The target is a sigma factor from Parabacteroides distasonis, possibly a single domain of it.

Target sequence: MGVFVRDIKGLLESVSVDNRGAFERFYNLYYDQVFRFAYYCLGEKEACREVVTDVFFSVWQSRKRLKDIDNIDTYLLFPYVTSLFVFKQGIKT

Starting nanobody, numbered sequentially along the chain: QVQLVESGGGSVQAGGSLRLSCAASGQTSGILLLGWFRQAPGKEREGVAALFTQDGTTYYADSVKGRFTVSLDNAKNTVYLQMNSLKPEDTALYYCAALYRLRGVTGLRGLISYWGQGTQVTVSA

The two are predicted to dock like this:
């Protein structure tokens, strides 16, 4: 049976021990959230696919730490979100 | 153009609460994200919380989760930061920020950030 929202900790623990099936389920669970965020910010699909790839690649590369994450939404997007505010291109005050 | 005006800063004792407000005016319909940042003396500015205006999703730094809540009143174009269980390490100048999307420009080049002047929060032991 597939993973439902309330078992996120179990899912992250499975990913942290290299379970590729768990990673696929994690990707499918969060893909739309990441893509919608990127599209709302950037307005073009190819750039969004790059963001999605980068976010999930980073998750897999750092997967051993996932078992220690208390808030996956913050882990996924907060560093990217905050970097957008301070990015030099087009910044005004 | 977007203008941001913070208010609600002040001094409180540890364990206390404050509510910061940030009133946004101007071309607010293009705002993608609203956020709170802070900078303590001798430290780099850090993100505290953010709100994605499209669907209301909120994001928090690990150091404030469970204690701070960001929210938006669309009718007043005002974003709030409710700060509970304050600690001396929360002492900082708090900035409101808005990430704005320019019409007709895609990608990172189309994103502009606007910043308020900041409001001081001081938490004494």
């Amino acid at each position: 049976m597939g993973v439902f929202v309330r078992d996120i900790k179990g899912l992250l623990e499975s990913v942290s021990v290299d379970n590729r099936g768990a990673f696929e389920r994690f990707y499918n669970l969060y893909y739309d959230q990441v893509f919608r965020f990127a599209y709302y910010c950037l307005g073009e699909k190819e750039a969004c696919r790059e963001v999605v790839t980068d976010v999930f690649f980073s998750v897999w590369q750092s997967r051993k730490r996932l078992k220690d994450i208390d808030n996956i939404d913050t882990y996924l997007l907060f560093p990217y979100v905050t970097s957008l505010f301070v990015f030099k291109q087009g910044i005004k005050t | 153009q977007v203008q941001l005006v913070e208010s609600g800063g002040g001094s409180v004792q540890a364990g206390g609460s404050l509510r910061l407000s940030c009133a946004a005016s101007g071309q607010t319909s293009g705002i993608l994200l609203l956020g709170w940042f802070r900078q303590a003396p001798g430290k780099e500015r850090e993100g505290v919380a953010a709100l994605f205006t499209q669907d209301g999703t909120t994001y928090y730094a690990d150091s404030v989760k469970g204690r701070f809540t960001v929210s938006l009143d669309n009718a007043k174009n005002t974003v709030y930061l409710q700060m509970n269980s304050l600690k001396p390490e929360d002492t900082a100048l708090y900035y409101c920020a808005a990430l704005y999307r320019l019409r007709g420009v895609t990608g990172l080049r189309g994103l502009i950030s606007y910043w308020g002047q900041g409001t001081q929060v001081t938490v004494s032991a």

All structures and binding effects described here are computed predictions, and however plausible, none has been measured.

## Trial 1: position 32

What happens when the binder's CDR1 takes the mutation L32F?

Prediction: The mutation is predicted to be neutral. Leucine rests against target Y40 and C41, while phenylalanine keeps only C41. Elsewhere, binder L4, I112 and S113 pick up contacts with target I91 and T93. The site appears to tolerate a larger hydrophobic group without rewarding it. The starting design remains the parent sequence, the best so far, on which the next trial builds.

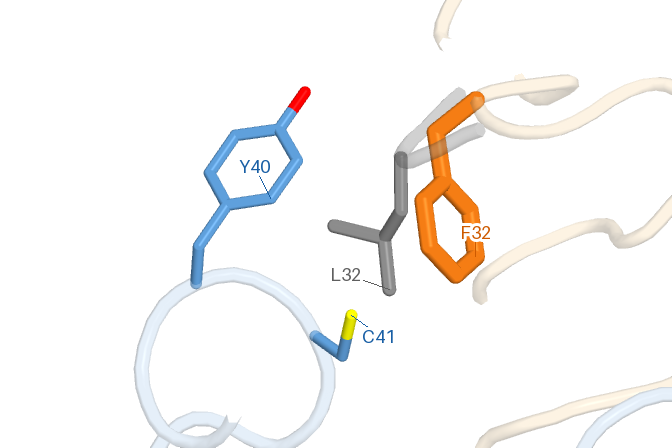
L32F beside target Y40 and C41, with the old side chain gray, the new one orange and target residues blue. Only one of the repeated predictions is pictured each time, with dashes for its possible hydrogen bonds; the description keeps to bonds found in a majority of the models.

## Trial 2: positions 59 and 111

How does the binder fare with Y59N in CDR2 and L111G in CDR3?

Prediction: The modelled interface deteriorates sharply. In the parent sequence, Y59 lies against target L77, F78 and V81, and L111 against target L42. The variant cannot be placed reliably, so its contacts are unknown. Both mutations remove hydrophobic surface, a plausible cause, but their effects cannot be separated. Neither is kept.

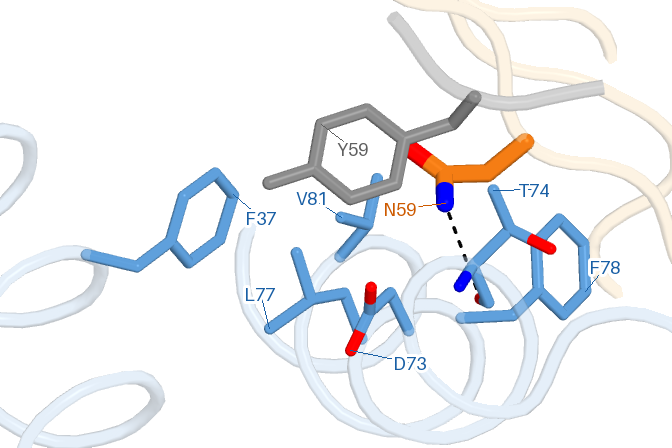
Y59N with target F37, D73, T74, L77, F78 and V81.

## Trial 3: position 33

What does an aromatic ring do in CDR1, with the mutation L33Y?

Prediction: The variant performs about the same in silico. Tyrosine retains leucine's contacts with target V81 and F85 and adds target F37. However, binder F52 loses that same F37, and Y59 and A61 also give up contacts, while A50, L108 and L111 gain some. The ring seems to redistribute packing with no net benefit, and L33 stays.

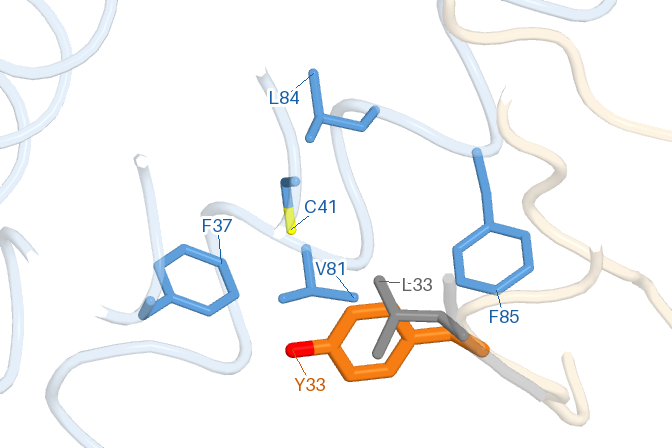
L33Y among target F37, C41, V81, L84 and F85.

## Trial 4: position 52

What follows from F52N, which trades a CDR2 ring for a small amide?

Prediction: The variant is a better predicted binder. Phenylalanine lies against target F37 and Y40. Asparagine gives up F37, but stays against Y40 and hydrogen-bonds to it. Binder T53 and the backbone of L32 also form hydrogen bonds to Y40, and I112 gains target I91, although L33 loses target V81.

Tyrosine offers a polar hydroxyl as well as a ring, and the smaller amide may let the surrounding loops make better use of that polarity. F52N enters the parent sequence.

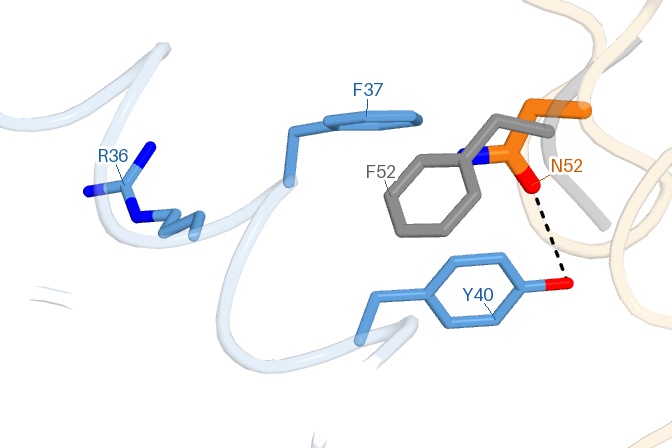
F52N near target R36, F37 and Y40.

## Trial 5: position 112

Does moving a side-chain branch in CDR3, with I112L, make a difference?

Prediction: The modelled interface is essentially unchanged in quality. Isoleucine sits against target I91, whereas leucine only grazes target K88. Losing I91 has no evident cost, which suggests that this contact is peripheral. The parent sequence keeps I112.

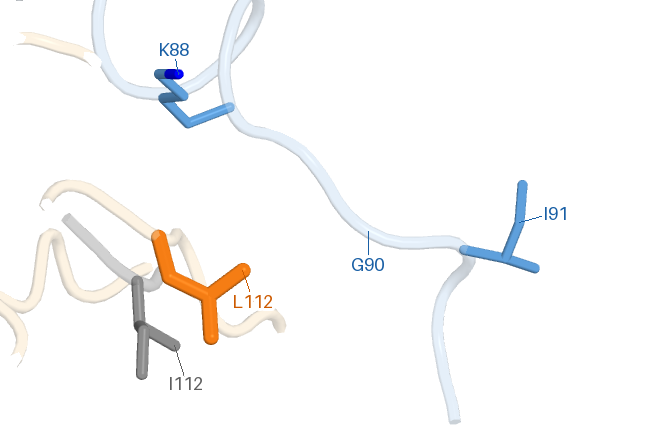
I112L near target K88, G90 and I91.

## Trial 6: position 33

How does the shorter, more polar side chain of L33T serve in CDR1?

Prediction: The mutation is predicted to be deleterious. In the current parent sequence, L33 touches target F37 and F85, but threonine reaches only F85. Binder Y59 and L108 lose packing too, and new contacts with target K88 and Q89 do not make up the difference. Since tyrosine was tolerated, this position probably needs a sizeable, largely nonpolar group. L33 is retained.

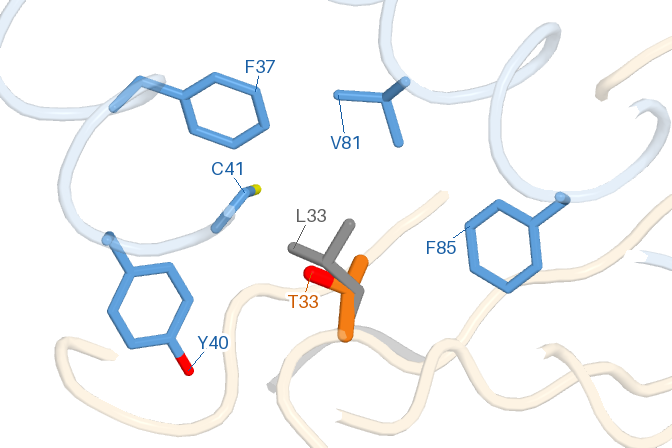
L33T with target F37, Y40, C41, V81 and F85.

## Trial 7: position 111

Binder L111 makes only light contact with the target, so what does L111T do?

Prediction: The variant underperforms in silico. Leucine brushes target C41, L42 and L84, while threonine brushes C41 and K88, and neighboring binder I112 loses target I91. Even loose cover over the target's leucines may be useful, though such faint contacts explain the result only in part. The mutation is dropped.

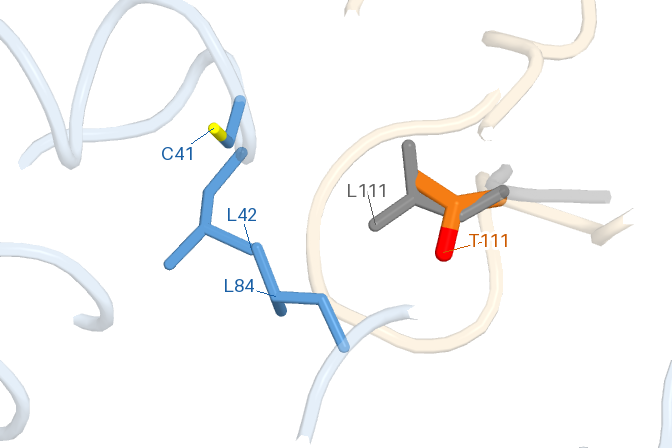
L111T beside target C41, L42 and L84.

## Trial 8: positions 59 and 109

What comes of pairing Y59S in CDR2 with the charge reversal R109E in CDR3?

Prediction: The variant is a much poorer predicted binder, and no dependable binding arrangement emerges. Y59 had spanned target F37, T74, L77, F78 and V81, a patch too broad for serine to cover. R109 had no stable partner on the target. Loss of the ring is the more obvious suspect, but a role for the charge reversal cannot be excluded. The parent sequence stands.

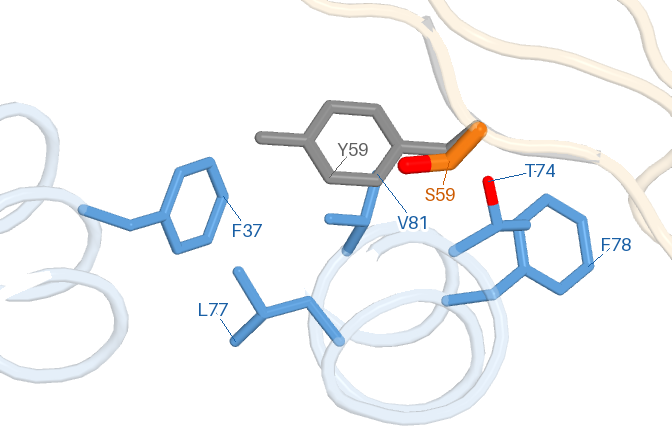
Y59S, with the variant laid onto the earlier design's pose, beside target F37, T74, L77, F78 and V81.

## Trial 9: positions 107 and 111

How does CDR3 respond to G107R together with L111V?

Prediction: The pair is predicted to be strongly deleterious. G107 makes a backbone-to-backbone hydrogen bond with target L42, whereas arginine finds no lasting contact. Valine at 111 skims target C41, L84, K88 and Q89 but no longer L42. The binder shifts, T106 loses target G43, and L108 loses target L42 and F87. The loop may need glycine's compactness, leucine's reach, or both. Neither mutation is carried forward.

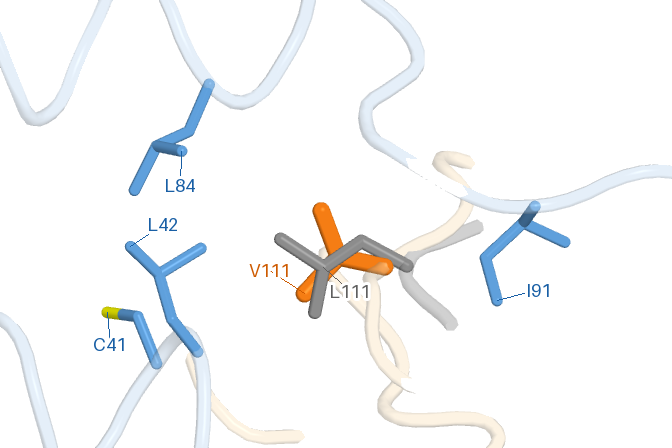
L111V with target C41, L42, L84 and I91.

## Trial 10: position 32

What is the effect of a negative charge in CDR1, introduced by L32E?

Prediction: The variant underperforms badly in silico. L32 lies against target Y40 and C41 and hydrogen-bonds to Y40 through its backbone. With glutamate, the complex is too uncertain to assign contacts. Phenylalanine was tolerated here, so the likely problem is the cost of stripping water from a carboxylate beside uncharged residues. L32 stays.

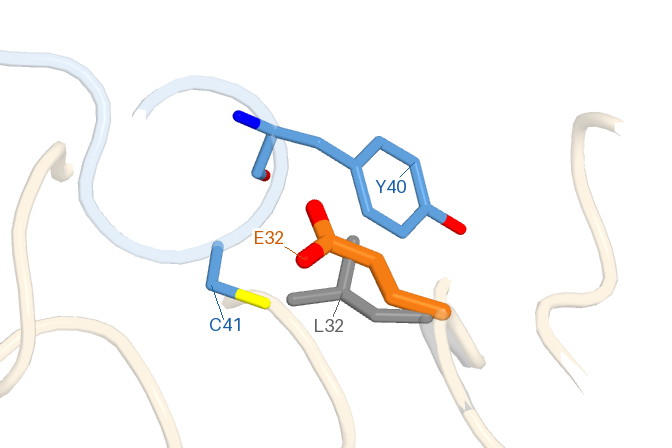
L32E, with the variant laid onto the earlier design's pose, next to target Y40 and C41.

## Trial 11: positions 50 and 54

What if CDR2 gains bulk through A50L and sheds it through Q54G?

Prediction: The modelled interface improves. Alanine scarcely reaches target V81, but leucine nestles against F78, V81, T82 and F85. Glycine gives up glutamine's contact with target Y40. The binder settles into a new position, in which L32 moves from target Y40 and C41 to L42, L33 gains C41, and N52 hydrogen-bonds to the backbone of Y40.

Filling space over a mostly hydrophobic helical surface is an attractive explanation, but glycine may also help the loop adjust, and neither mutation is tested alone. Both join the parent sequence.

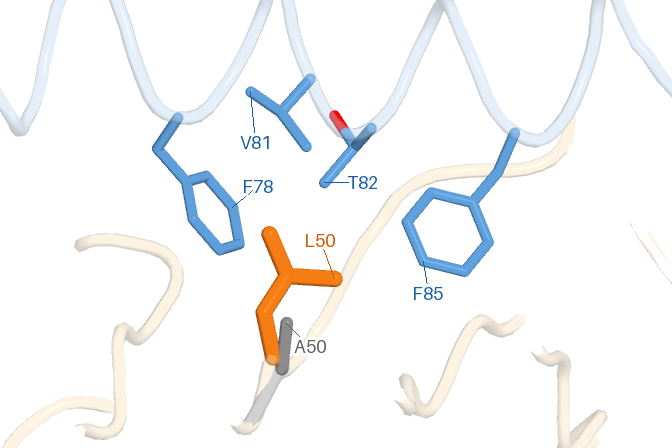
A50L, with the old binder laid onto the new pose, beside target F78, V81, T82 and F85.

## Trial 12: position 113

What happens when S113N exchanges one polar CDR3 side chain for another?

Prediction: The variant is a poorer predicted binder. Serine hydrogen-bonds to the backbone of target F85, K88 and Q89, and its own backbone pairs with K88 and G90. Asparagine still touches F85, but bonds instead to the backbones of L84 and I91. The binder shifts, L32 returns to target Y40 and C41, and L50 loses target T82. The short hydroxyl probably fits this stretch of backbone better than the longer amide. S113 is kept.

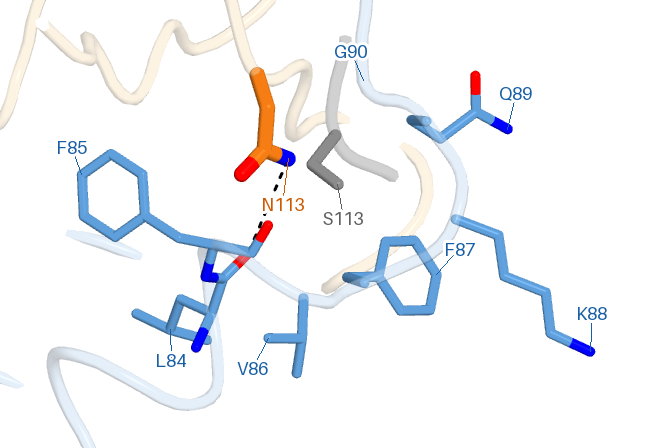
S113N alongside target residues L84 through G90.

## Trial 13: positions 35 and 111

How do G35V in CDR1 and L111Q in CDR3 work together?

Prediction: The modelled interface deteriorates severely. Valine makes fuller contact with target F85 than glycine did. Glutamine trades leucine's packing against target L42 and K88 for a hydrogen bond to the backbone of C41. The binder moves, and despite new hydrogen bonds to target Y40, L33 loses F85 and L50 loses T82. Crowding near F85, lost hydrophobic cover at L42, or both could be responsible. The pair is discarded.

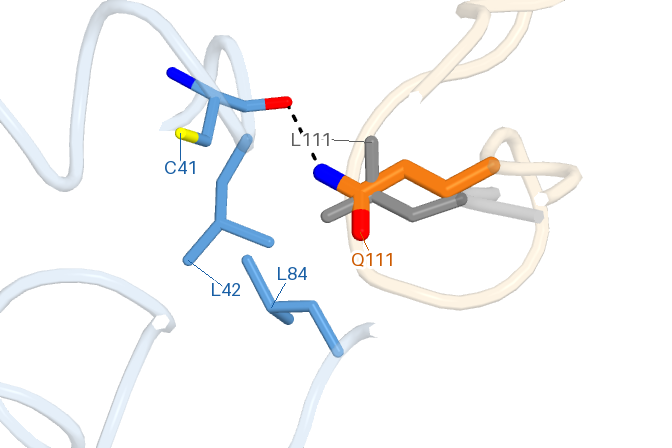
L111Q, with the old binder laid onto the new pose, near target C41, L42 and L84.

## Trial 14: position 107

What does the small side chain added by G107S do to CDR3?

Prediction: The mutation is predicted to be deleterious. In this parent sequence, the backbone of G107 hydrogen-bonds to target E44. Serine loses that bond and only brushes target L42, while binder L33 loses target C41 and L50 loses T82. Arginine also lacked glycine's backbone bond, so the loop may rely on a close approach or a backbone shape that side chains hinder. G107 remains.

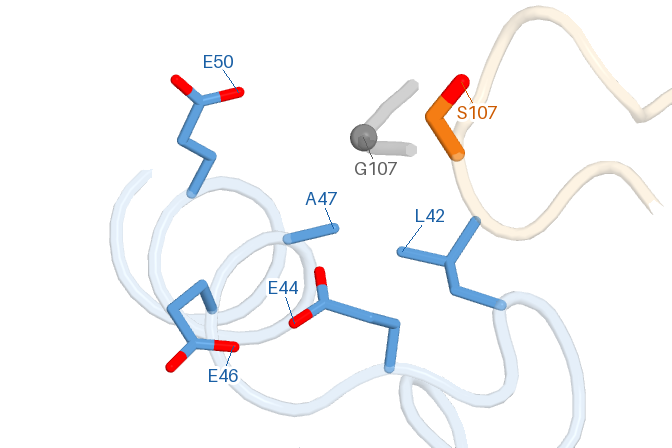
G107S with target L42, E44, E46, A47 and E50.

## Trial 15: position 33

How does the long, positively charged side chain of L33K fare in CDR1?

Prediction: The variant is a far poorer predicted binder. Lysine keeps leucine's contacts with target C41 and F85 and even adds V81. Elsewhere, binder D62 loses its hydrogen bond to target Y75, and S113 its packing against K88. Added contact is evidently not enough: lysine probably brings an unpaired charge into a nonpolar site, which fits the tolerance of tyrosine and the setback with threonine. The parent sequence is unchanged.

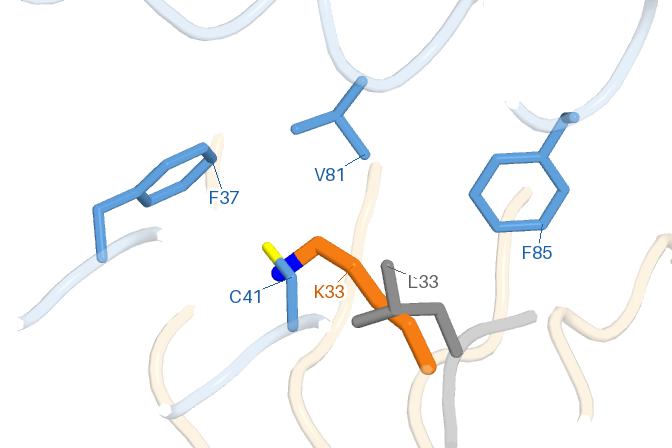
L33K among target F37, C41, V81 and F85.

## Trial 16: positions 57 and 113

What results from combining T57M in CDR2 with S113E in CDR3?

Prediction: The variant underperforms by a wide margin in silico. Position 57 has no consistent target contact before or after. Glutamate at 113 forms a salt bridge with target K92 and keeps a bond to the backbone of Q89, but serine's other hydrogen bonds disappear and the binder shifts. As with asparagine, a longer side chain seems to disrupt the backbone network, although T57M may contribute. Neither is adopted.

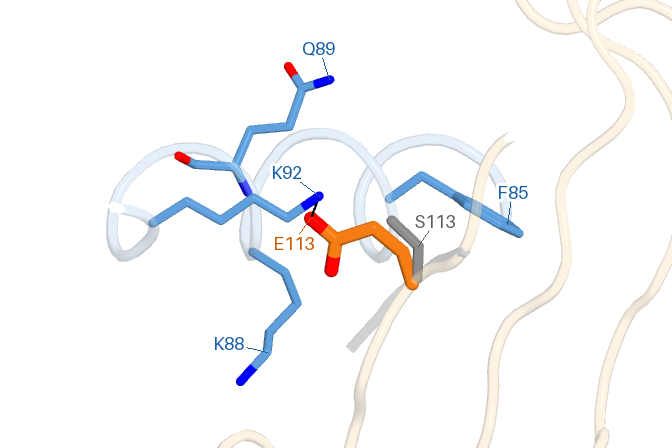
S113E, with the old binder laid onto the new pose, beside target F85, K88, Q89 and K92.

## Trial 17: positions 99 and 106

What do L99R and T106I, both in CDR3, do to the complex?

Prediction: Together they are predicted to be highly deleterious, leaving no trustworthy model of the complex. L99 had rested on target F85, while T106 touched target E44 and E46 and hydrogen-bonded to E46. The mutations put a charge at a hydrophobic contact and remove a hydroxyl from an acidic one. Either mismatch could account for the result, and neither mutation is kept.

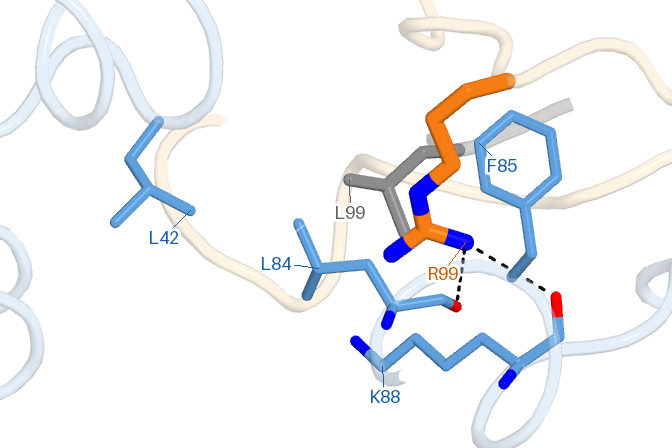
L99R with target L42, L84, F85 and K88.

## The resulting design

The best design overall comes from trial 11 and carries A50L, F52N and Q54G. It is a far better predicted binder than the start, though confidence in its modelled interface is only moderate.

Final sequence: QVQLVESGGGSVQAGGSLRLSCAASGQTSGILLLGWFRQAPGKEREGVALLNTGDGTTYYADSVKGRFTVSLDNAKNTVYLQMNSLKPEDTALYYCAALYRLRGVTGLRGLISYWGQGTQVTVSA

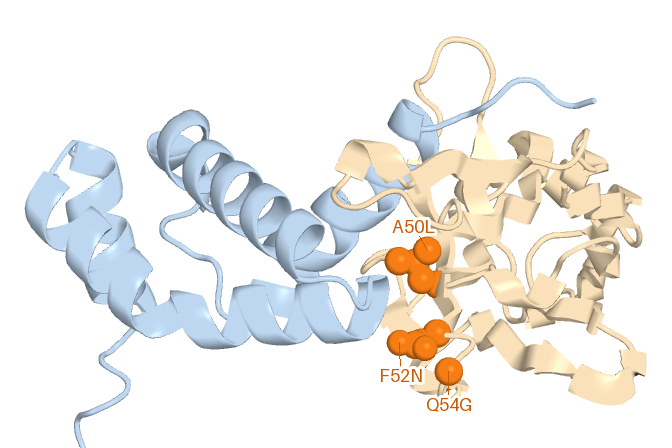
The whole final complex, with the target pale blue, the binder pale orange and side chains that differ from the start as orange spheres.

## What this target wants

The predictions favor hydrophobic cover over the target's helical surface at F78, V81, T82 and F85. Binder L33, F37, L50, Y59, A97, L99 and W115 supply it, most of them touching F85. Position 33 suits leucine or tyrosine. Leucine at 50 and tyrosine at 59 look useful, although both were changed only alongside other mutations. Near target L42, the predictions favor a hydrophobic side chain at binder position 32 and leucine at 111.

Around this core, they favor compact residues that hydrogen-bond: binder N52 at target Y40, G107 at target E44, and S113 against the backbone from target F85 to G90. Binder R101 and T106 give polar partners to the target's acidic E44 and E46.

The changes to avoid, on these predictions, are a charge at binder position 32 or 33, a small polar residue at 33 or 111, a side chain at 107, and a longer one at 113. An added contact or salt bridge is no assurance of a better modelled interface if it disturbs the surrounding fit.